The target was ribonuclease H1-like isoform X1 from Dysidea avara.

Target sequence: MAATRVVLVTGCIYKNYRRPAPLVDRMLVRLKGMTTTDTYWSGHSYRLMSSDKPNTVYCDGSCLRNGRSDAVAGIGVYWSLDSKYNISETLKLPSRPTNNMAELIAIIRAVQSAIEQGMSSVQVVTDSRYSVLSLNADLTSPKKIPNRELIAELQEICSHKDIKVSLMLVKGHDDCEGNKMADKLATDAAKRG

Starting minibinder: MSKEEKIERMLEIIEILSKKGIAELDPEEGTIEIDNDPDEYDDETKRLIKELMELFIEVYMDN

Modelled complex:
């Protein structure tokens, strides 16, 4: 099974030369010896993904009235403004939907879309810490795990042998236009339910 | 743990995982990259990856 690349975003260093978050500055000072090395095996994979990768997709889940009997959920998958591959879909589930269920499903659908399009790699951008942590949930544990079946599906699709999946965790507040568009698609879908 | 102690622990974990070729801090992009391949890793490595992700969330997302 293929490795899933997880990308944790600490701060945005952008073309307009924004400063990284203060904690990143301290991390850079502490890791000077590591960061002055031109190459690690995993460092090479990052550069290859950046240079080779037009295939970035944003996903989001939305659950209105989360936690209530009348909760409704939707997912958004955003490729680009006018893409026919964008998804805005109300979830029809056998049980009461939750926000975490919608977030898991949004990632699964994003990767499925990339596979259906014949992509050999995809970077999926999510603001769901729950979903990123779920990649490493121990499903053999005797403890009860909410959403066990969806988490198993997530782990399977992200390690699919025919596509290299990168899962990028971003903070979903005002700094990512693609994440905003995915949120709108998800919320619009939830409102239709 | 204080925020600074969490960052110091994150840096320790990144150093360990980087020597194994599993993780890298990209200071220019401001990202931590992890090759998450749990079927290939021993229990210590899996524990470290989980701890790193949890510390990241506590420091950068749960403010």
């Amino acid at each position: 099974m293929a490795a899933t690349r997880v990308v944790l975003v600490t701060g945005c260093i952008y073309k307009n030369y924004r400063r990284p978050a203060p904690l990143v500055d301290r991390m850079l000072v502490r890791l000077k010896g590591m960061t002055t090395t031109d190459t690690y095996w995993s460092g090479h994979s990052y550069r290859l993904m950046s240079s080779d990768k037009p295939n970035t997709v944003y996903c989001d889940g939305s659950c209105l009235r989360n936690g209530r009997s009348d909760a409704v959920a939707g997912i958004g998958v955003y490729w680009s403004l006018d893409s026919k591959y964008n998804i805005s879909e109300t979830l029809k589930l056998p049980s009461r939907p939750t926000n975490n269920m919608a977030e898991l499903i949004a990632i699964i659908r994003a990767v499925q879309s990339a596979i259906e399009q014949g992509m050999s790699s995809v970077q999926v951008v999510t603001d769901s810490r729950y979903s990123v942590l779920s990649l490493n949930a121990d499903l053999t544990s005797p403890k009860k795990i909410p959403n066990r079946e969806l988490i198993a599906e997530l782990q399977e699709i992200c390690s699919h042998k025919d596509i290299k999946v990168s899962l990028m965790l971003v903070k979903g507040h005002d700094d990512c236009e693609g994440n905003k568009m995915a949120d709108k698609l998800a919320t619009d879908a939830a409102k239709r339910g | 743990m204080s925020k600074e102690e969490k960052i110091e622990r994150m840096l320790e974990i990144i150093e360990i995982l980087s020597k194994k070729g599993i993780a890298e801090l990209d200071p220019e992009e401001g990202t931590i990259e992890i090759d998450n391949d749990p079927d290939e890793y021993d229990d210590e490595t899996k524990r470290l990856i989980k701890e790193l992700m949890e510390l990241f969330i506590e420091v950068y997302m749960d403010n």

All structures and binding effects described here were computed, not measured, and remain predictions however plausible they seem.

With E8D+D35K, the first trial, the binder was predicted to bind much as before. At binder position 8, the shorter acid moved its salt bridge from target Arg30 to Arg26. Binder Lys35 gave up the aspartate's bridge to target Arg5 and rested against Ala3. The starting design remained the current lead.

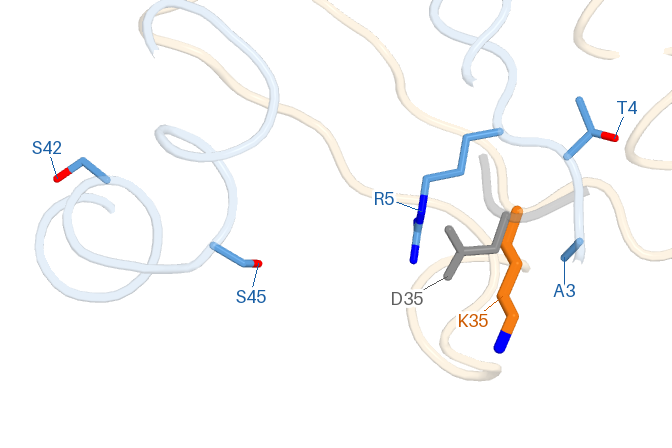
D35K near target Ala3, Thr4 and Arg5, with the old side chain gray, the new one orange and target residues blue. In every panel, a dashed line is a polar contact in that particular model; the text counts only contacts that most of the models share.

For E54P, the model expected binding to hold. Binder Glu54 had only grazed target Leu133, whereas proline packed against it. Hydrophobic contacts elsewhere came and went, perhaps cancelling out, and the mutation was not kept.

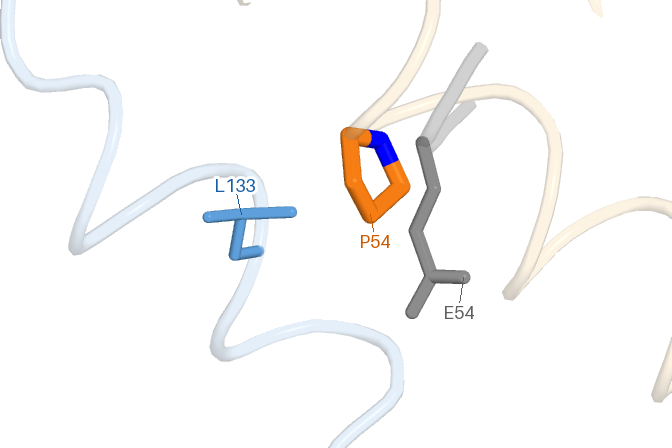
E54P beside target Leu133.

Carrying N36P, the binder had weaker predicted binding than the current lead. Binder Asn36 had made a backbone hydrogen bond with target Thr4 and also hydrogen-bonded to Asn136. Proline, which has neither a backbone NH nor a polar side chain, instead lay against target Val6 and Leu135. That packing apparently could not replace the bonds.

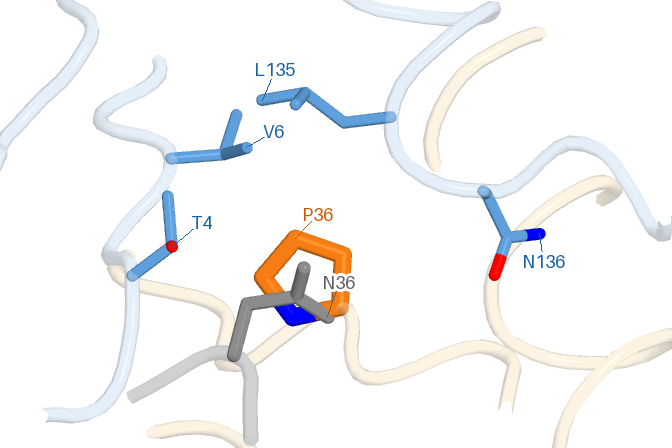
N36P with target Thr4, Val6, Leu135 and Asn136.

The computed outcome of Y60D was flat. Binder Tyr60 had packed against target Thr10 and Leu23. In a shifted pose, aspartate formed salt bridges with target Arg129 and Lys171, which may have compensated for losing the ring. The current lead stood.

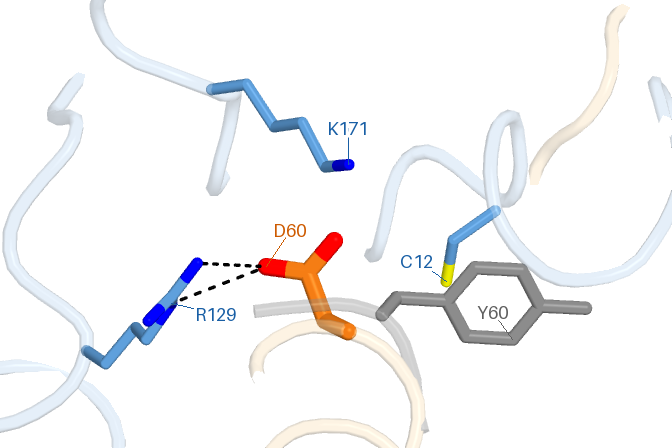
Y60D with target Cys12, Arg129 and Lys171, the old binder overlaid on the new pose.

With L25Q, the binder was expected to bind less tightly. Binder Leu25 had nestled against Met27 and Leu31 on a target helix, but glutamine only brushed target Trp41. The pose shifted, and binder Glu8 lost its bridge to target Arg30. A long polar side chain seemed ill suited to this oily patch.

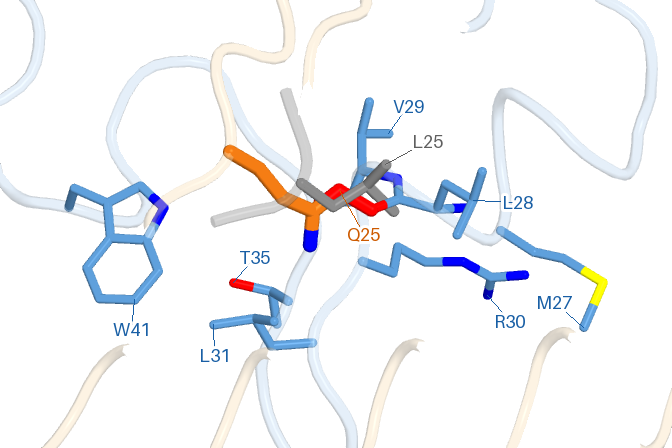
L25Q near target Met27, Leu31 and Trp41.

For P27I, the model anticipated little change in binding. Isoleucine preserved the contact between binder Pro27 and target Leu28 and also reached Trp41. The extra packing brought no evident benefit, so proline stayed.

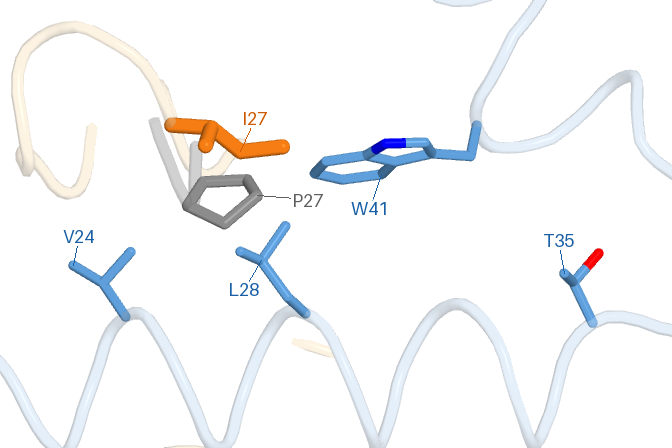
P27I with target Leu28 and Trp41.

Carrying I34V+P38N, the binder lost predicted affinity. Binder Val34 retained the backbone hydrogen bond with target Val6 but, a carbon shorter than isoleucine, no longer packed against Leu8. Binder Pro38 had skimmed target Asn136, while its replacement found no stable partner. Either mutation could have been responsible, and neither was kept.

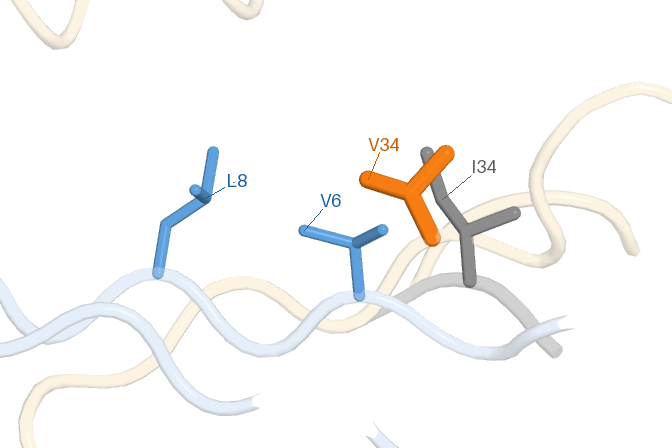
I34V beside target Val6 and Leu8.

The computed effect of D62I on binding was strongly negative. Binder Asp62 had formed a salt bridge with target Arg129, which isoleucine cannot do. The variant could not be placed reliably on the target, so its contacts were unknown, but the result suggested that this charge pair mattered.

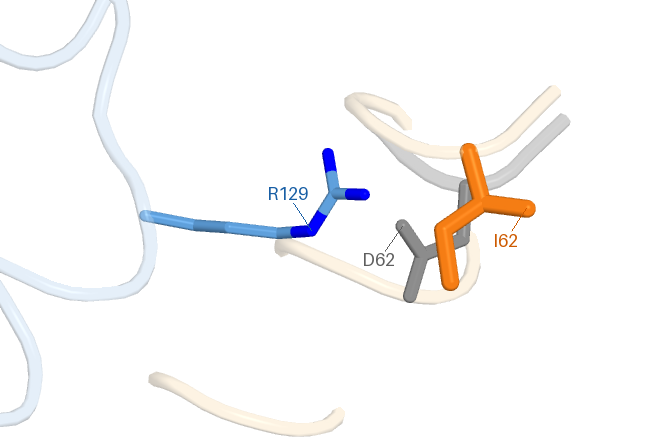
D62I with target Arg129.

With Y60F, the binder was predicted to bind more tightly. Removing the hydroxyl left binder Phe60 against target Thr10, no longer packing on Leu23, in a shifted pose. The less polar ring may have suited that spot, although the contacts did not clearly explain the gain. This variant became the current lead.

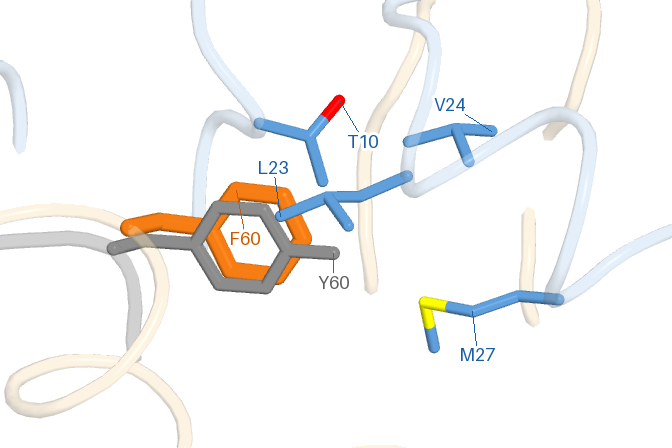
Y60F among target Thr10, Leu23, Val24 and Met27.

For L25T, the model expected binding to stay level. Binder Thr25 packed against target Leu31, as leucine had, and hydrogen-bonded to its backbone as the pose shifted. Unlike glutamine, threonine maintained this contact, which may explain why its polarity was tolerated. The current lead was unchanged.

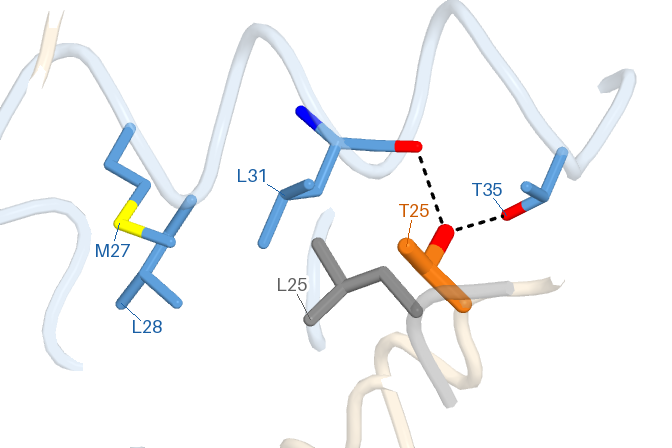
L25T with target Met27, Leu28 and Leu31.

Carrying G30V+E54L, the binder was severely impaired in predicted binding, and no trustworthy pose emerged. Binder Gly30 had hydrogen-bonded through its backbone to target Thr10, while Glu54 had lightly touched target Leu133. Valine might have crowded the strand pairing or resisted a backbone shape open to glycine. Position 54 had tolerated proline, making G30V the likelier cause, though it was not tested alone.

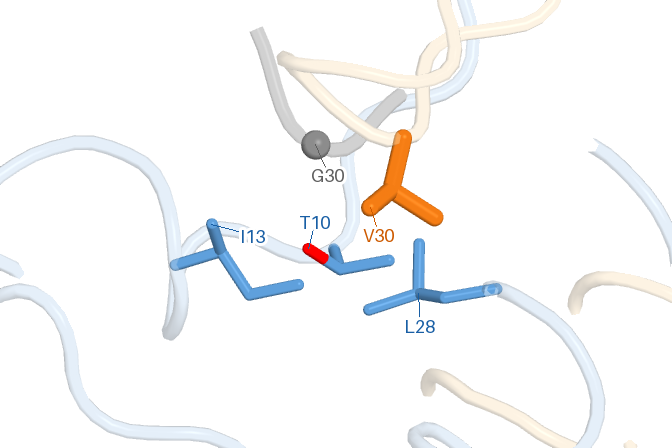
G30V near target Thr10, Ile13 and Leu28.

The computed outcome of D26V+P27D was a drop in binding. Neither binder position had a persistent target contact in the current lead. Val26 gained none, and Asp27 merely grazed target Leu28 and Met49. The pose shifted, however, and binder Gly30 lost its backbone pairing with target Thr10 while binder Thr31 left target Val7 and Val9. The mutations may have reshaped the turn leading into that strand, and they were discarded.

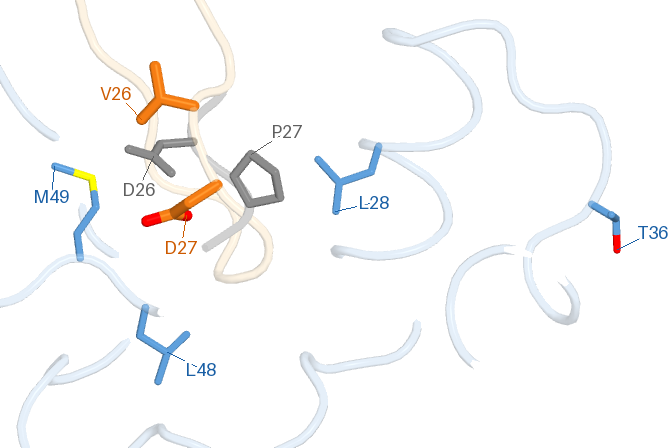
P27D and D26V with target Leu28, Leu48 and Met49.

With I32A+F56M, the binder was expected to bind far more weakly, and its pose could not be determined with confidence. Binder Ile32 had both paired with and packed against target Leu8, while binder Phe56 had covered target Leu8, Val9, Thr10 and Leu169. A much smaller side chain and a more flexible one probably undermined this shared hydrophobic cluster, though their effects could not be separated.

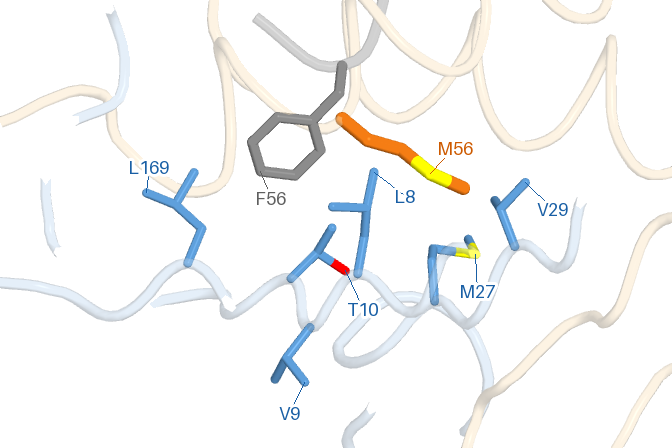
F56M with target Leu8, Val9, Thr10 and Leu169.

For P38F, the model expected binding to rise. Where binder Pro38 had just reached target Asn136, phenylalanine packed against it. The broad ring plausibly added useful surface, even though the pose shifted and binder Ile32 lost its packing with target Leu8. The current lead now carried Y60F+P38F.

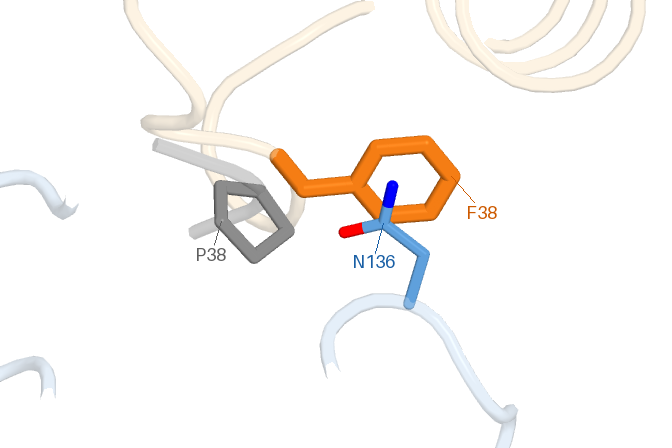
P38F beside target Asn136.

Carrying L11A+E29N, the binder gained predicted affinity. Binder Leu11 had leaned on target Met27 and Arg30, whereas alanine met Leu31. Binder Glu29 had brushed target Arg47 and Met49, and asparagine just as lightly touched Leu48. Binder Ile32 regained its packing with target Leu8, although binder Gly30 lost a backbone bond to target Gly11. The smaller residue at position 11 may have let the helices settle together, but neither mutation was isolated. Both joined the current lead.

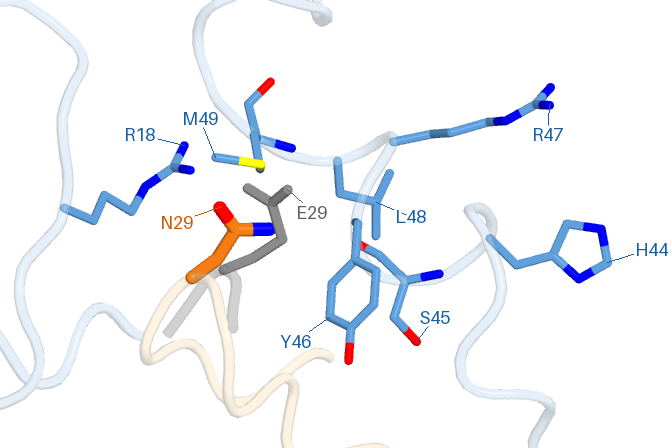
E29N near target Arg47, Leu48 and Met49.

The computed outcome of E33H+F60Y was essentially neutral, but the binder adopted a different pose. Binder Glu33 had formed a salt bridge with target Arg5 and packed against Val7. Histidine instead met target Leu28 and Trp41 and hydrogen-bonded to Arg30. Binder position 60 exchanged packing on target Thr10 and Met27 for a backbone hydrogen bond with Lys171. With the binder repositioned, this said little about either mutation in the earlier pose, and neither was kept.

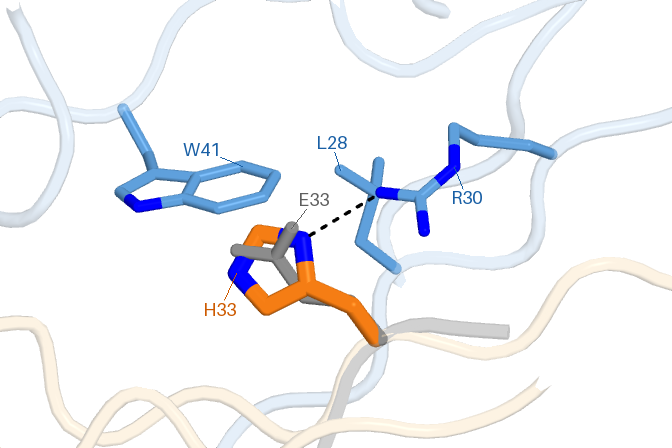
E33H with target Leu28, Arg30 and Trp41, the old binder overlaid on the new pose.

The best design overall carried L11A+E29N+P38F+Y60F. It was predicted to bind far better than the starting design, with a confidently modelled interface.

Final sequence: MSKEEKIERMAEIIEILSKKGIAELDPENGTIEIDNDFDEYDDETKRLIKELMELFIEVFMDN

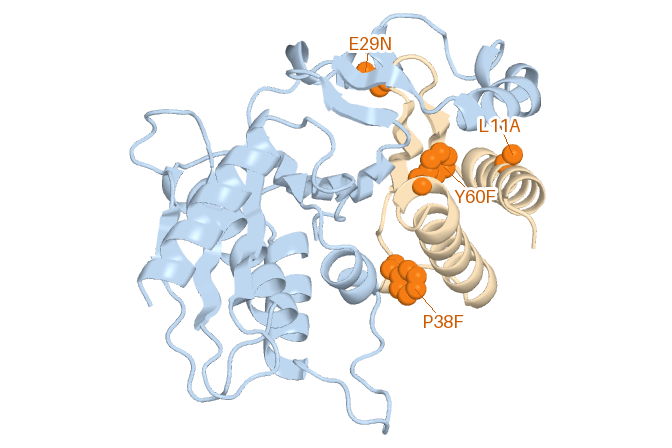
The final complex, with the target pale blue, the binder pale orange and side chains that differ from the start as orange spheres.

The predictions favored a binder that paired its backbone with the target strand from Thr4 to Thr10, using Gly30, Ile32, Ile34 and Asn36, the last also bonding to target Asn136. Around this pairing, they favored substantial hydrophobic side chains at binder positions 32, 34 and 56, near target Leu8. Binder Met53, Ile57 and Met61 covered the adjoining target Val6, Leu133 and Leu169, though they were never varied.

The target helix bearing Met27 and Leu31 suited leucine or threonine at binder position 25 and accommodated alanine at 11, introduced alongside Asn29. Phenylalanine was favored at binder positions 38 and 60, against target Asn136 and Thr10 respectively. An acid at binder position 62, facing target Arg129, appeared important, whereas the bridges from binder positions 8 and 35 seemed more adaptable.

The predictions argued against proline at binder position 36, glutamine at 25 and isoleucine at 62. Less certainly, since these mutations came in pairs, they discouraged replacing Gly30, altering the turn at 26 and 27, or trimming the hydrophobic residues around target Leu8.